Designing a minibinder against riboflavin kinase

The target is riboflavin kinase from Candidatus Uhrbacteria, possibly a single domain of it.

Target sequence: MKFSGMVIEGDKRGTALGFPTANLDTNIDLDPGVYAVWVHHLGERLEGVLCFGVKDAAGDMKCEVHLLDYVGNLYGCKLSIEVVGGRLSEIQELPDQDALRRKIEQDILKARLVLTS

Starting binder: NNELKFEQFVFEVEADDDDGKGKARVTVTVLKNPKGRRIAFAYIEYSDGKKPKSLESKITKDKDKMTKDIKKKMKDLSKSIKKAILKGLKKA

Computed backbone of the complex, before any changes:
Amino acid sequence: MKFSGMVIEGDKRGTALGFPTANLDTNIDLDPGVYAVWVHHLGERLEGVLCFGVKDAAGDMKCEVHLLDYVGNLYGCKLSIEVVGGRLSEIQELPDQDALRRKIEQDILKARLVLTS
Amino acid sequence: NNELKFEQFVFEVEADDDDGKGKARVTVTVLKNPKGRRIAFAYIEYSDGKKPKSLESKITKDKDKMTKDIKKKMKDLSKSIKKAILKGLKKA
């Protein structure tokens, strides 16, 4: 599955945990979950983790991408996304900050395994 | 079920920071896919609140190569923390 979206301002929750995310202004036909992705930006192919289906205040599903090993501001950029393989894990609401960090870390490791297979 | 399957090993232990002034919580995670490719991750949280450290191996089918990759990145860690990481990797 391939799609594109403009990076819009998000709620910065991933940034506070040390996992900055790009929120994409797009609507995709994908089951809610966490996915490994290739992200194409400025002629480079980067590893990423897509989190799809956390609802915003309006009840719309968010499309959030964390780029692995990337530093930079992507606001207003158009990203091209390629979803690789199946769902890595489900969306989970985790009130414990350590538990959420561990889940995100595990999802990142799963994504690395999928993207190098 | 559309969810990918992974074998996961987690090892967690408290270790001394080499300065003798504090403790660290060391967590070692090894993930392996069905094809036998694996990645190791070590996470170090310090009781004194200094910035956590993380170490990540390259992906490989070879457990010894995985361990060697982590060893290269341990240079600035206390002896106790290094021992804890290696113990976790050996048990995986």

Every structure and binding outcome here comes from computation, and none has been measured.

1. The first mutant is E3M/L4V/V10D. Binder E3 touches target S89 near the like-charged E90, L4 contacts G86 and hydrogen-bonds backbone to backbone with R87, and V10 has no stable target contact. By prediction, these changes severely compromise binding. No reliable pose emerges, so contacts cannot explain the loss. The starting design remains the current lead.

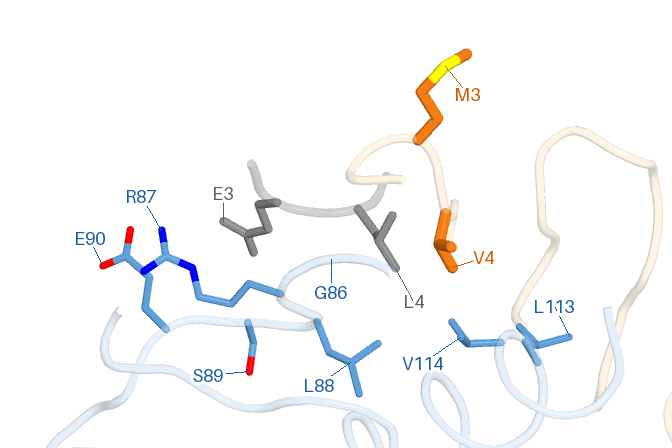
L4V and E3M overlaid on the earlier pose near target G86 to E90, with old side chains gray, new ones orange and target residues blue. In every panel, a dashed line is a polar contact in that particular model; some don't hold up in repeat predictions, and the text doesn't count them.

2. In I44V/S54A/I59V, only binder I59 starts with steady contacts, against target R112, L113 and T116. Modelling suggests the changes make a tighter binder, and the mutant becomes the current lead. V59 keeps the same partners, while V44 and A54 gain none, leaving the improvement unexplained by contacts.

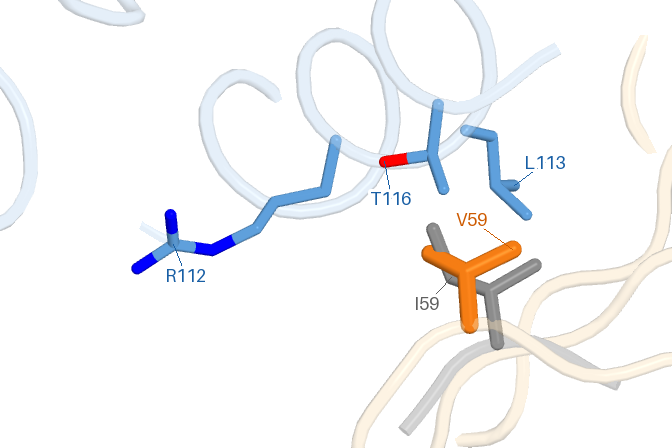
I59V beside target R112, L113 and T116.

3. Next comes E3M/R37N/R38M. Binder E3 lies near target E90, R37 touches S117, and R38 grazes L113. The variant shows better predicted binding and becomes the current lead. M3 lies along target R87, L88, S89 and E90, N37 hydrogen-bonds to S117, and M38 still only grazes L113. Replacing a repelled carboxylate with a flexible nonpolar chain may help, though no change is tested alone.

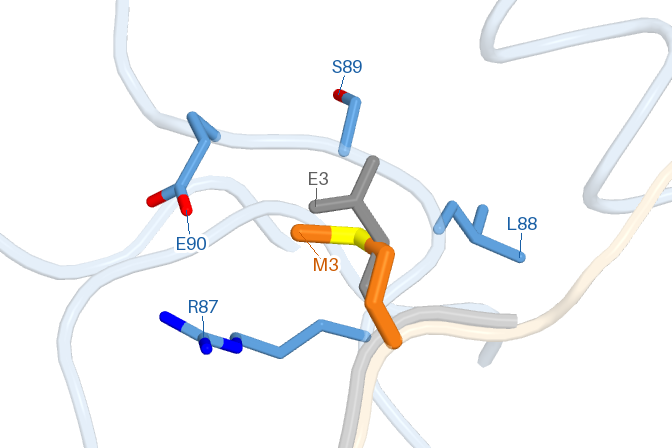
E3M beside target R87, L88, S89 and E90.

4. F6M/F41Q/Y43L replaces three binder aromatics: F6 against target L88, K110 and L113, F41 against E105 and L109, and Y43 against R101. If these changes are introduced, the predicted verdict is impairment, so the current lead stays. M6 loses L88, Q41 hydrogen-bonds to E105 and keeps L109, and L43 moves to R102. Methionine may fill the hydrophobic patch less fully than a ring.

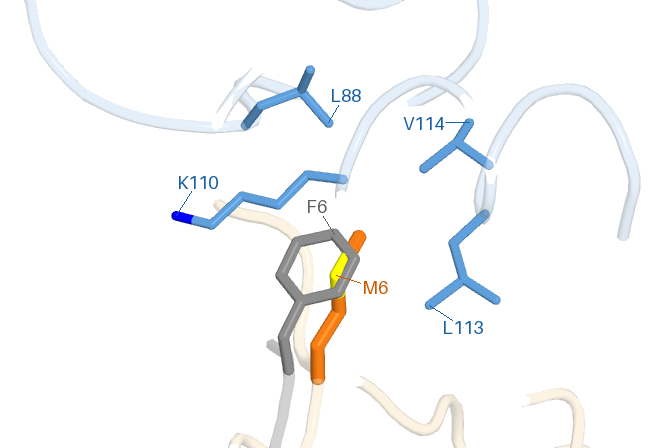
F6M among target L88, K110, L113 and V114.

5. In F6M/T27F/S80E, binder F6 again starts against target L88, K110 and L113, while T27 and S80 have no steady partners. This binder is expected to bind far less avidly than the current lead and is set aside. F27 reaches target R102, E80 gains no contact, and M6 again loses L88. The repeated loss casts suspicion on F6M without isolating it.

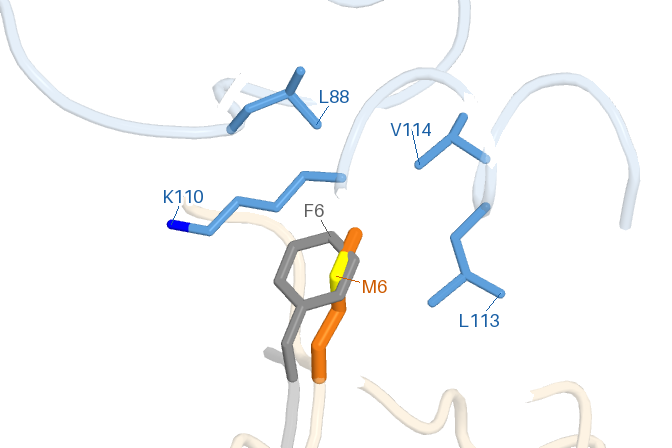
F6M with target L88, K110, L113 and V114.

6. L4H/N33T/V59H alters binder L4, beside target G86 and R87; N33, hydrogen-bonded to S117; and V59, against R112, L113 and T116. Placed in the current lead, the changes shift predicted binding unfavorably and are dropped. H4 adds a hydrogen bond to the G86 backbone and touches L88 and V114. However, T33 trades the S117 bond for contact with L113, and H59 keeps only T116. These losses may outweigh the gains.

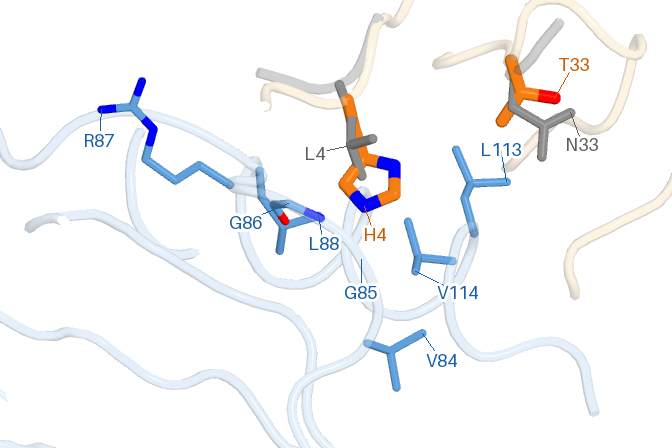
L4H and N33T with target G86, R87, L88, L113 and V114.

7. Now consider L4V/T27F/F41Q. Binder L4 sits by target G86 and R87, T27 has no steady partner, and F41 rests on E105 and L109. By prediction, the combination boosts binding, and it becomes the current lead. V4 keeps the backbone bond and contacts G86, R87 and L88. F27 meets R102, where a ring can lie against arginine. Q41 hydrogen-bonds to E105 while retaining L109, and binder T29 gains a hydrogen bond to target Q106.

All three changes appeared earlier in poorer mutants, so their companions probably mattered. With E3M and L4V both accepted, V10D is the likeliest culprit in mutant 1, perhaps because aspartate destabilizes a binder strand.

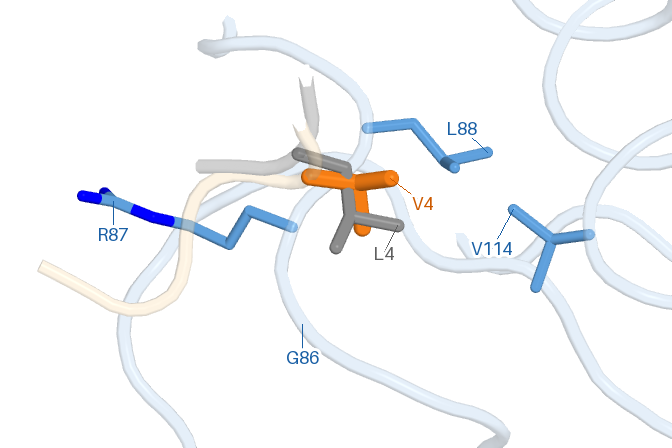
L4V beside target G86, R87, L88 and V114.

8. In M3K/A40K/E45Y, binder M3 starts against target R87 and S89, A40 brushes L109, and E45 forms a salt bridge with R102 near D98. Modelling suggests a much looser binder, so the current lead stays. No dependable pose is found. Adding lysines and removing an acid may suit this arginine-rich surface poorly, but that remains conjecture.

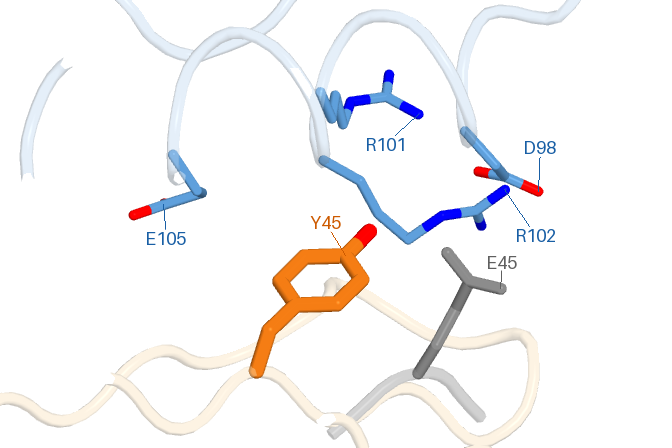
E45Y overlaid on the earlier pose near target D98, R101, R102 and E105.

9. R25Q/N37K/E56S replaces binder R25, near the like-charged target R102; N37, against S117; and E56, which touches L109 and pairs with R112 near E105. The variant shows essentially unchanged predicted binding and is not adopted. Q25 has no steady contact, and K37 and S56 only skim the target. Either the R112 salt bridge is dispensable, or relief of charge repulsion offsets its loss.

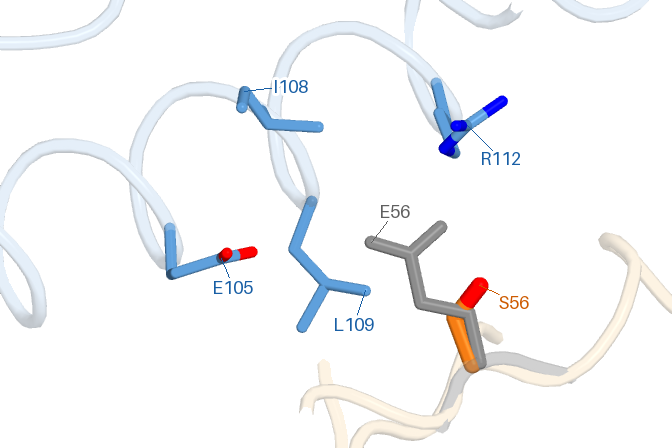
E56S near target E105, I108, L109 and R112.

10. In Q8H/L31F/N33S, binder Q8 initially grazes target Q106 and K110, L31 rests on L109 and K110, and N33 hydrogen-bonds to S117. With these changes, the predicted verdict is severe impairment, and the current lead stays. H8 remains marginal, F31 extends to Q106, and S33 touches L113 instead of bonding to S117. Binder T29 loses Q106, perhaps crowded out by the new ring.

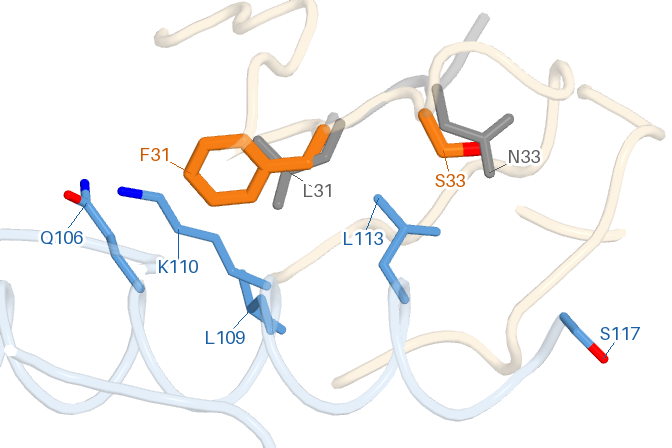
L31F and N33S with target Q106, L109, K110, L113 and S117.

11. F27L/Y43M/E45F changes three binder residues around target R102: F27 touches it, Y43 touches it and E105, and E45 forms a salt bridge with it. This binder is expected to bind less avidly than the current lead and is dropped. L27 and M43 keep R102, but F45 touches only D98. Binder E12 picks up a salt bridge to R102, while the T29 and Q41 bonds to the target's Q106 and E105 side chains disappear. Nonpolar contact seems a poor substitute for this polar network.

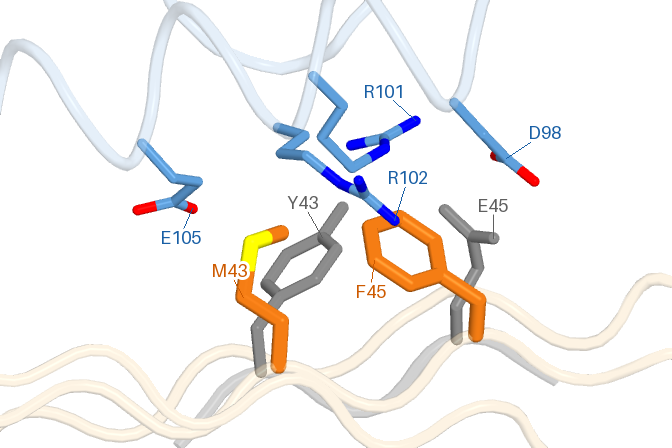
Y43M and E45F near target D98, R101, R102 and E105.

12. Before N2E/T29R/N33H, binder N2 has a backbone bond to target R87, T29 bonds to Q106 and touches L109, and N33 bonds to S117. The changes shift predicted binding very unfavorably, leaving the current lead in place. E2 retains its bond, R29 keeps only contact with Q106, and H33 exchanges S117 for L113. Binder F27 also loses R102 and L31 loses K110, suggesting that arginine is too long for this central position.

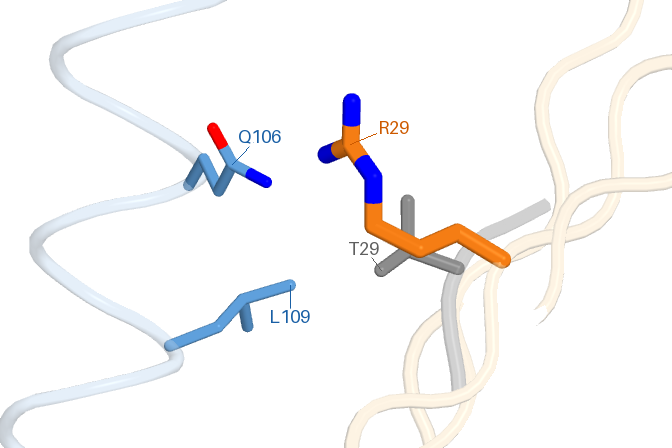
T29R beside target Q106 and L109.

13. M3I/F6V/F27E alters binder M3, against target R87 and S89; F6, against L88, K110, L113 and V114; and F27, against R102. By prediction, it badly compromises binding and is not kept. E27 forms a salt bridge with R102, but the pose shifts, I3 and V6 have no steady contacts, and the backbone bonds to R87 vanish. Valine may be too small to anchor the loop.

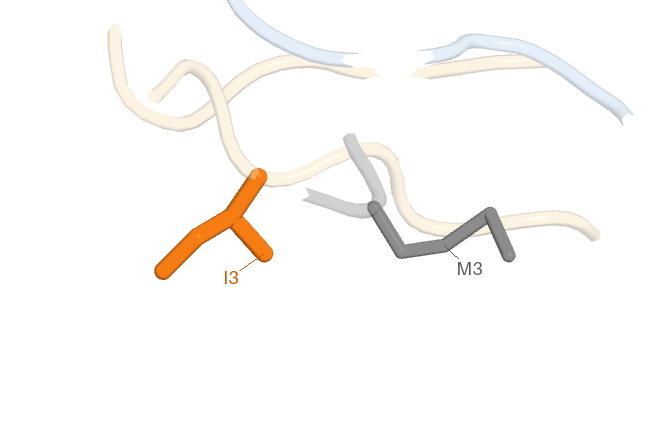
M3I with the earlier binder overlaid on the new pose, and no target residue near enough to draw.

14. In L31I/N37L/Y43F, binder L31 starts against target L109 and K110, N37 against S117, and Y43 against R102 and E105. Modelling suggests a looser binder, and the current lead stays. I31 adds L113, L37 keeps S117, and F43 swaps R102 for R101. Binder T29 again loses Q106, so even conservative changes may disturb the fit.

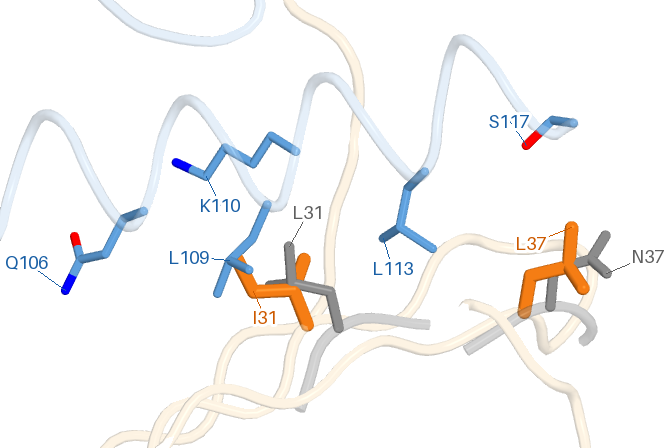
L31I and N37L with target Q106, L109, K110, L113 and S117.

15. M3E/R25E/L31A replaces binder M3, against target R87 and S89; R25, near R102; and L31, against L109 and K110. The variant shows much poorer predicted binding and is dropped. Neither glutamate finds a steady partner, A31 merely brushes L113, and the backbone bonds to R87 are lost. Removing nonpolar bulk at two sites probably loosens the interface.

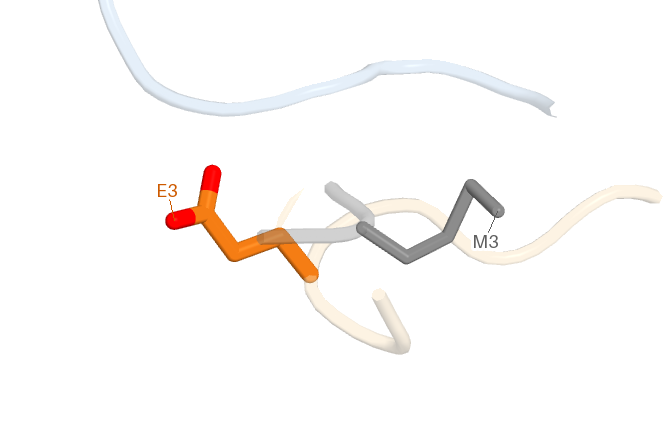
M3E with the earlier binder overlaid on the new pose, and no target residue within drawing range.

16. In F27Q/N33H/Q41H, binder F27 starts against target R102, N33 bonds to S117, and Q41 bonds to E105 while touching L109. With these changes, the predicted verdict is a large impairment, and the current lead stays. Q27 hardly reaches R102, H33 touches L113 instead of S117, and H41 keeps only L109. Binder T29 also loses Q106. The missing hydrogen bonds and ring contact plausibly act together.

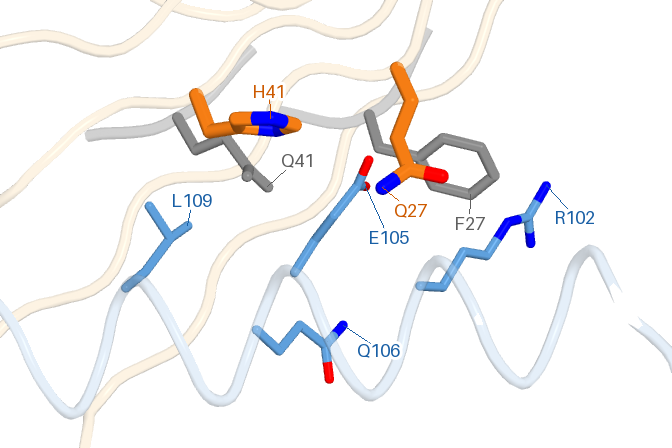
Q41H and F27Q near target R102, E105, Q106 and L109.

The best design overall is mutant 7, predicted to bind far better than the start. It carries E3M/L4V/T27F/R37N/R38M/F41Q/I44V/S54A/I59V.

Final binder: NNMVKFEQFVFEVEADDDDGKGKARVFVTVLKNPKGNMIAQAYVEYSDGKKPKALESKVTKDKDKMTKDIKKKMKDLSKSIKKAILKGLKKA

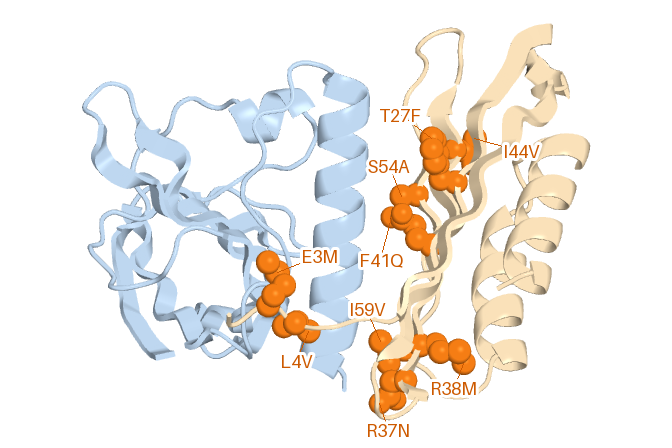
The final complex, with the target pale blue, the binder pale orange and side chains that differ from the start as orange spheres.

Because changes always came in groups, preferences at single positions are inferences. The predictions favor a binder that covers the target's hydrophobic patch around L88, L109, L113 and V114, using an aromatic ring at binder position 6 and aliphatic chains at L31, I39 and V59. Nonpolar M3 and V4 suit the neighboring target loop, where the backbones of binder residues 2 and 4 bond to R87.

Around that patch, the predictions favor matched polar partners: binder T29 for target Q106, Q41 for E105, N33 for S117 and E45 for R102, with the F27 and Y43 rings also against R102. Binder positions 25, 37 and 56 appear more forgiving. The predictions disfavor shrinking F6, resizing L31, placing a long charged chain at 29, replacing N33, returning a charge to position 3, and putting aspartate at strand position 10.